The target is the YfcL protein of Marinomonas, or possibly one domain of it, and the binder is a 123-residue nanobody.

Target sequence: MTLNFSERADQLTDQLRIIEHESHDSDELFYCAYILGLLGLHSSVEGDGSLTFDQYFYNELQATISAENLTEEDRAAINTLWKKVTT

Starting nanobody: EVQLLESGGGEVQPGGSLRLSCAASGFIRGMSLWSWYRQAPGKQREWVSTILSPGSIQYAESVKGRFTISRDNAKNTLYLQMSSLRAEDTAVYYCAKEIFVVIGRGLEWVAYWGQGTLVTVKP

Computed backbone of the complex, before any changes:
């Protein structure tokens, strides 16, 4: 699959919005919102051909969750959700 | 609920330096951005700088190279180091924290603002 950055970001956003819409778990809603917010901030980034969007965004996600005052449980759950929607 | 309190404003000579602080109290889980804005008398509020993470910082062109934004997550505090101050930097400086949260079944950015701290660069 050869989606450009904006197309891949939109695809991931759509997947996350489905999970968010159907969820009844407040933690899952928080994890969805976290990734969705970050996707919104990075969706207009143009790739230079050296990384896929997923690789680029994963790096940005790790930098952001490391800078936030989150529990290790929250960091792990955010990463689990990211893996779920990218595989 | 988040409450923000700025400090560090004051009077300074041209070319001088000041360090502003913004201490946050309270907590809401969410992806967050911290920003500084400023408003001179009779003008619209102007964006100054935003930090998401140490590697994701943006500055207004008017302050680039002179101002440095940083955050201390353990103290829940945002900083603005201002140097090479000029008369046009005179303004009330506001700290803002924007958090992306679930409200009902929707997702929204919710903004929290401090009361502001006055910076005056004297002639």

The site is mostly helical. Target residues L29, F30, A33, Y34, G37, L38 and L41 form a largely nonpolar surface, accompanied by the acidic E20, D27 and D74 and a loop bearing E68. Numbering runs sequentially along each chain and follows no antibody scheme. All the complexes described here are computer models, and the binding outcomes are predictions drawn from them, not measurements.

## Step 1: G30L

G30L, in CDR1, ranks lower than the starting nanobody, which remains the working design. The glycine only brushes the target's F30, Y34 and E68. The leucine variant cannot be placed reliably, so the cause is an inference: there may be little room for a side chain, or the loop may need glycine's backbone freedom.

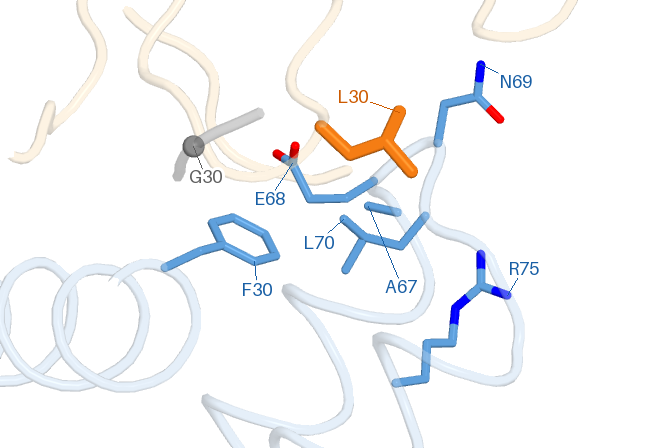
G30L laid onto the earlier pose near target F30 and E68, with the old side chain in gray, the new one in orange and target residues in blue. The close-ups each come from a single predicted structure, whose polar contacts are dashed; some don't hold up in repeat predictions, and the text doesn't count them.

## Step 2: V102P

The CDR3 replacement V102P is predicted to impair binding. Valine rests against the target's L29, and the model finds no dependable arrangement with proline. Proline restricts the backbone and removes an amide hydrogen, so it may distort the loop that presents this nonpolar contact.

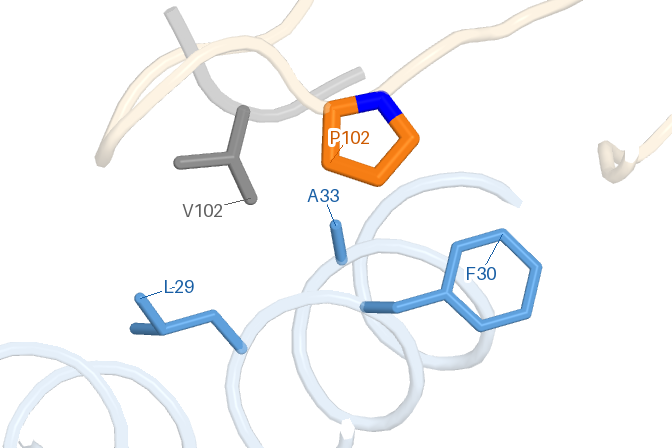
V102P beside target L29, F30 and A33.

## Step 3: R105Y

R105Y, also in CDR3, comes out behind in the prediction. Arginine hydrogen-bonds to the target backbone at E20 and H21. The variant's placement is uncertain, but a rigid ring with one hydroxyl probably cannot reproduce the bonds of a flexible side chain with several donors.

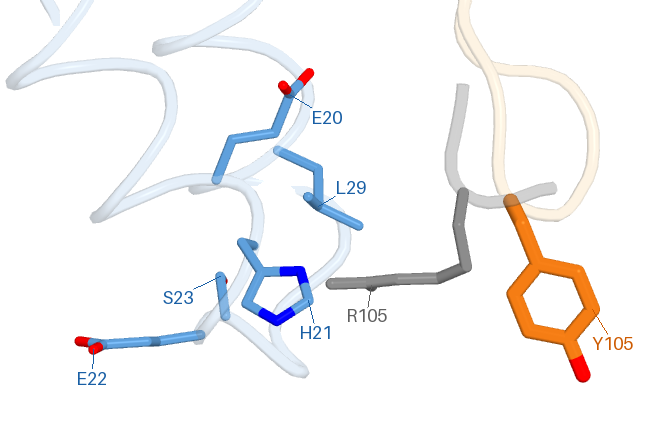
R105Y with target E20, H21 and S23.

## Step 4: F100W

With F100W the nanobody ranks lower. This CDR3 phenylalanine lies against the target's A33, L36 and G37, where the small alanine and glycine leave the helix backbone close to the surface. The larger indole may not fit there, although the modelled complex is too uncertain to show a clash.

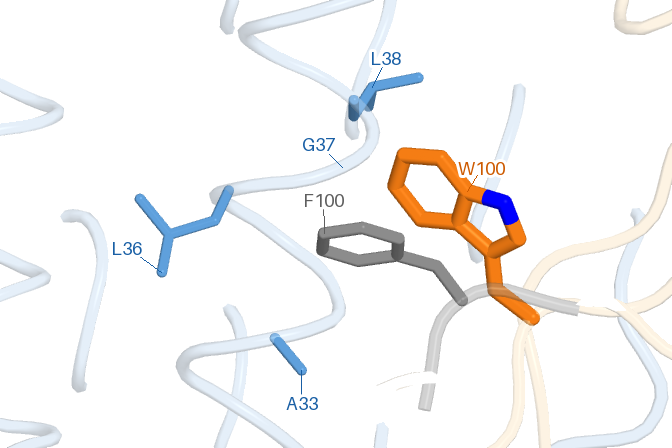
F100W facing target A33, L36 and G37.

## Step 5: S32K/R105G

Together, S32K/R105G are predicted to impair binding. In the working design, S32 hydrogen-bonds to the target's E68, and R105 to the backbone of E20 and H21. Glycine cannot replace arginine's side-chain bonds, and with no trustworthy pose there is no evidence that lysine reaches E68. Either replacement, or both, could be responsible.

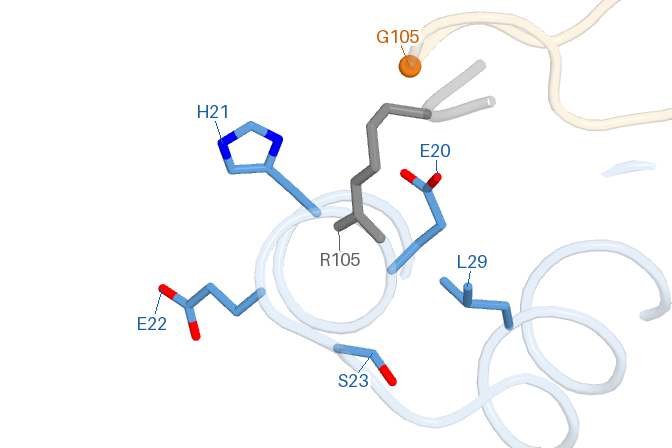
R105G laid onto the earlier pose, near target E20, H21 and S23.

## Step 6: M31D

M31D comes out far behind in the prediction. The CDR1 methionine nestles among the target's Y34, G37, L38 and L41, whereas the aspartate variant has no well-defined position. A likely explanation is that a short, charged side chain gives up nonpolar contact and is costly to withdraw from water.

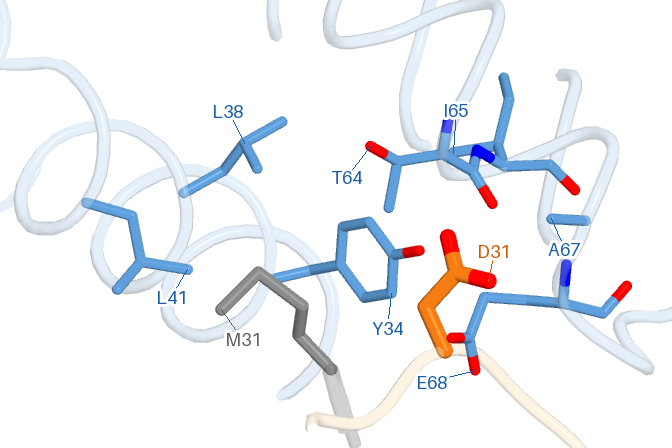
M31D laid onto the earlier pose, among target Y34, L38, L41 and T64.

## Step 7: R29A

R29A is predicted to impair binding severely, so the starting nanobody is still the working design. This CDR1 arginine forms salt bridges with the target's D27 and D74 and leans on F30. Alanine has neither the charge nor the reach for that role, which plausibly explains why no convincing complex emerges.

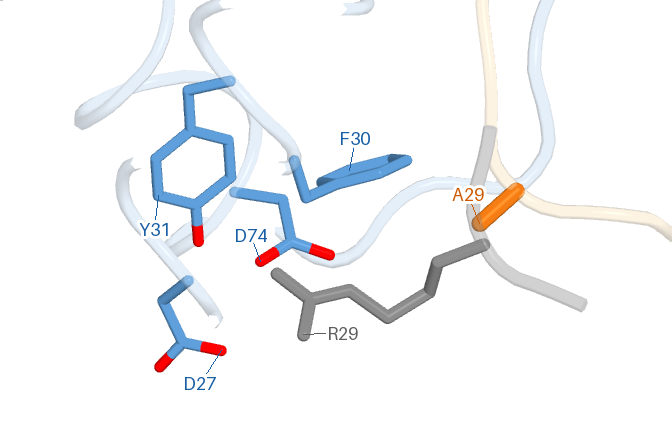
R29A with target D27, F30 and D74.

## Step 8: L107R

L107R, in CDR3, ranks higher and becomes part of the working design. Leucine touches the target's A33 and L36; arginine instead makes a salt bridge with E20, despite coming near the like-charged target R17.

Contacts also shift elsewhere. Binder F27 meets target N69, binder R29 hydrogen-bonds to target Y31, and binder V102 trades target L29 for F30. The binder's M31 and F100 lose touch with target L41 and L36, respectively. The gain may come from the salt bridge, this wider adjustment or both.

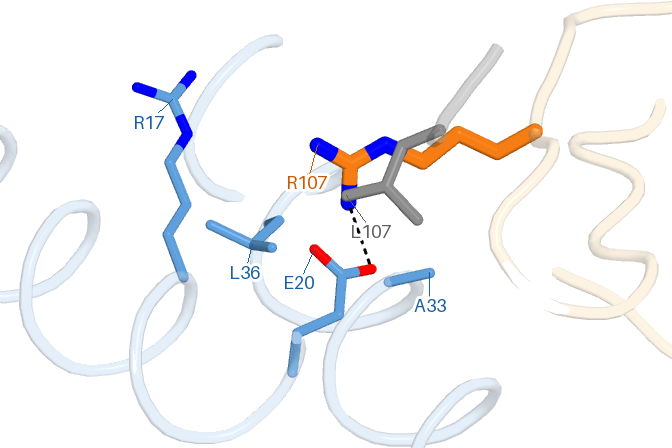
L107R near target R17, E20, A33 and L36.

## Step 9: G30H

G30H ranks far below the new working design. Glycine makes only glancing contact with the target's F30, Y34, E68 and N69, and the histidine variant cannot be positioned with confidence. Since leucine also falls behind here, the problem seems to be added bulk or lost flexibility more than any particular chemistry.

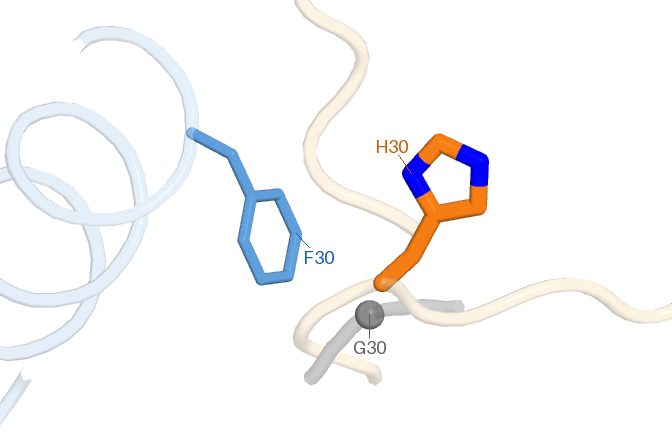
G30H next to target F30.

## Step 10: R107Y

R107Y comes out behind in the prediction, and arginine stays. Tyrosine hydrogen-bonds to the target's E20 and lies against E20 and L36, but the salt bridge is gone, as is the contact of binder R105 with target L29. The new contacts, and relief from the charge of target R17, apparently do not make up the difference.

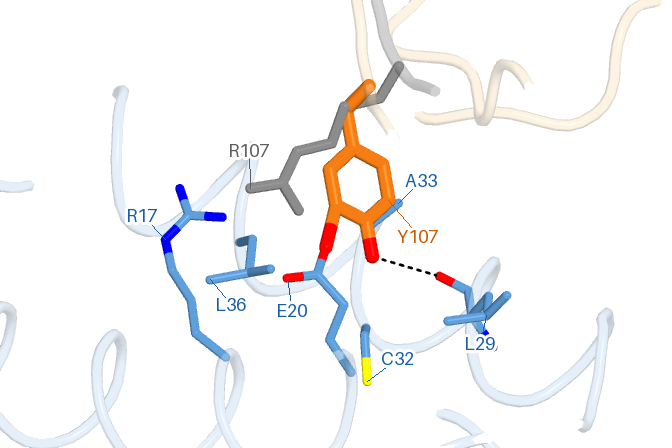
R107Y with target R17, E20, L29 and L36.

## Step 11: S53G/R107Y

The pair S53G/R107Y ranks far lower than the working design. It removes both the CDR2 serine side chain that touches target A63 and the salt bridge to target E20, leaving the binding mode unresolved. The drop exceeds that of R107Y alone, suggesting that S53G adds a cost in this setting, perhaps through lost contact or a looser loop.

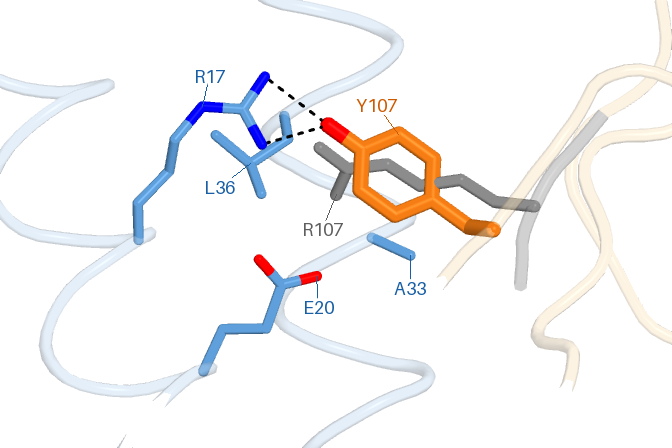
The R107Y replacement of this pair, near target R17, E20, A33 and L36.

## Step 12: M31S

M31S is predicted to weaken binding greatly. In the working design, methionine contacts the target's Y34, G37, L38 and T64; with serine, no reliable fit is found. Serine is uncharged, so the earlier aspartate result probably reflects missing nonpolar bulk as well as any penalty for charge.

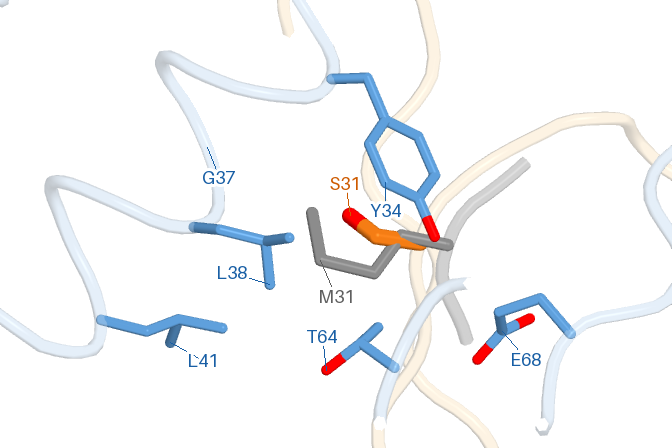
M31S among target Y34, G37, L38 and T64.

## Step 13: F100L

F100L comes out ahead in the prediction and is carried forward with R107. Phenylalanine presses on the target's A33 and G37, while leucine merely grazes them. Binder R105 gains contact with target H21 and loses L29, and binder R107 now reaches target L36. The hydrogen bond from binder R29 to target Y31 disappears, as does the contact of binder V102 with target A33.

These exchanges do not clearly explain the gain. Taken with F100W, they suggest that a smaller side chain lets CDR3 settle more comfortably on the helix.

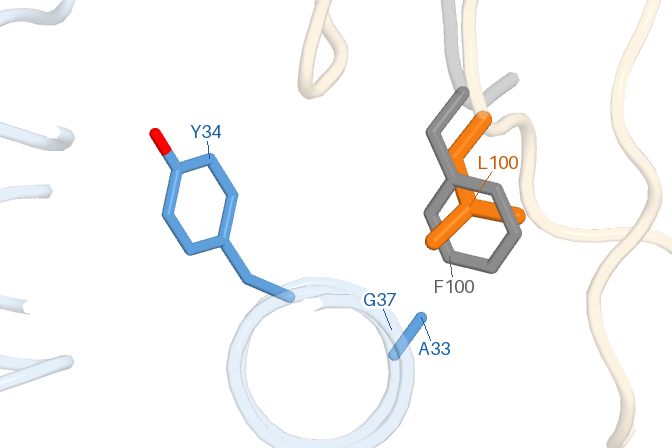
F100L facing target A33, Y34 and G37.

## Step 14: G30Y/M31F

G30Y/M31F falls far behind in the prediction. Aromatic rings replace both the glycine that skims target F30, Y34 and E68 and the methionine seated against target Y34, G37, L38 and T64. The resulting pose is uncertain. Earlier results at position 30 make tyrosine a suspect, but the effect of phenylalanine cannot be separated from it.

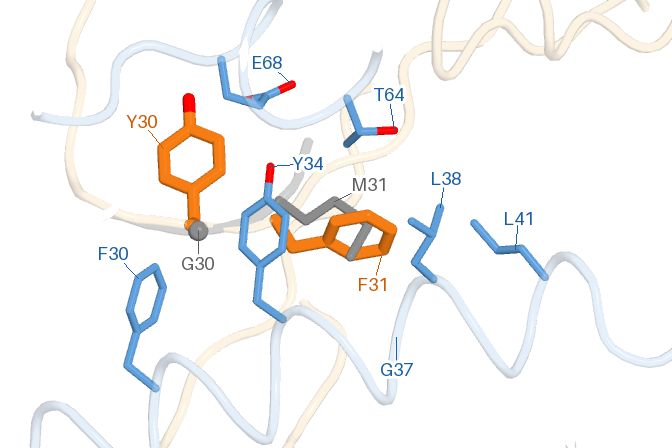
G30Y/M31F with target F30, Y34, L38 and E68.

## Step 15: M31L/R107S

M31L/R107S is predicted to improve binding, and both replacements join F100L in the working design. Leucine keeps methionine's contacts with target Y34, G37 and L38, though not T64. Serine only just reaches target A33, giving up the E20 salt bridge and the L36 contact while removing a positive charge near target R17.

A less flexible nonpolar side chain or reduced repulsion could help, but neither replacement is tested alone. The salt bridge is evidently dispensable in this combination.

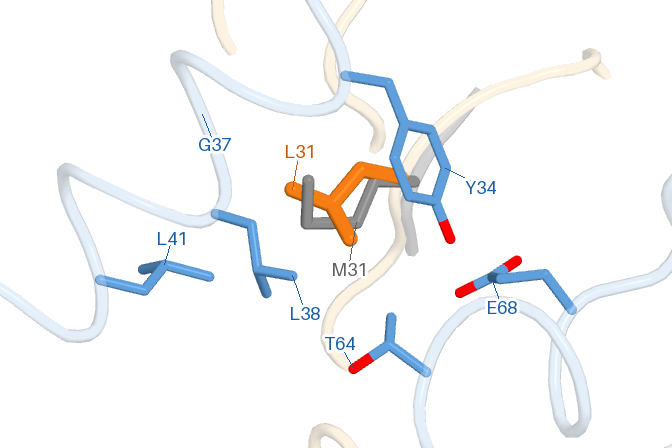
M31L among target Y34, G37, L38 and T64.

## Step 16: L31K

L31K ranks far lower, so leucine is retained. Leucine sits against the target's Y34, G37 and L38, and the lysine variant yields no credible placement. Lysine has the length to fill this space, but burying its charged tip is probably unfavorable.

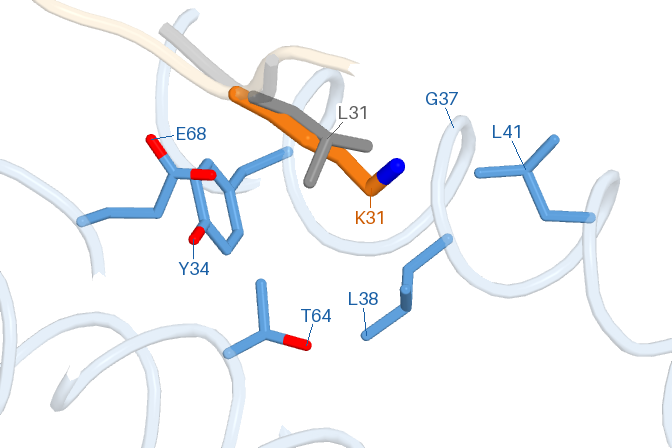
L31K near target Y34, G37 and L38.

## The resulting design

The best design overall is that of step 15, which differs from the start by M31L/F100L/L107S. It ranks far higher than the starting nanobody, and its interface is modelled with confidence.

Final sequence: EVQLLESGGGEVQPGGSLRLSCAASGFIRGLSLWSWYRQAPGKQREWVSTILSPGSIQYAESVKGRFTISRDNAKNTLYLQMSSLRAEDTAVYYCAKEILVVIGRGSEWVAYWGQGTLVTVKP

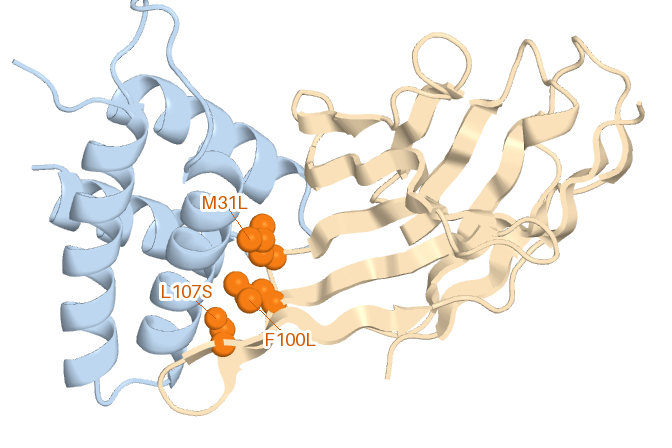
The whole final complex, with the target in pale blue, the binder in pale orange and the side chains of M31L/F100L/L107S as orange spheres.

## What the target wants from a binder

The predictions favor a CDR1 with arginine at 29 to pair with target D27 and D74, glycine at 30, and leucine or methionine at 31 against target Y34, G37 and L38. In CDR3 they favor valine over proline at 102, beside target L29 and F30, and arginine at 105 to bond with the target backbone at E20, H21 and S23. Leucine is preferred to an aromatic ring at 100. At 107, arginine outranks leucine and tyrosine, while serine paired with L31 gives the highest-ranked design.

The rest of the modelled interface is less tested. Binder L33, L52 and W109 cover target L41, and binder F27 and S53 touch target N69 and A63, respectively. Binder S32 and the framework residues R71 and N73 make polar contacts around target A67 and E68.

The predictions argue most strongly against cutting back R29, adding bulk at binder position 30, and placing a charged or small polar residue at 31.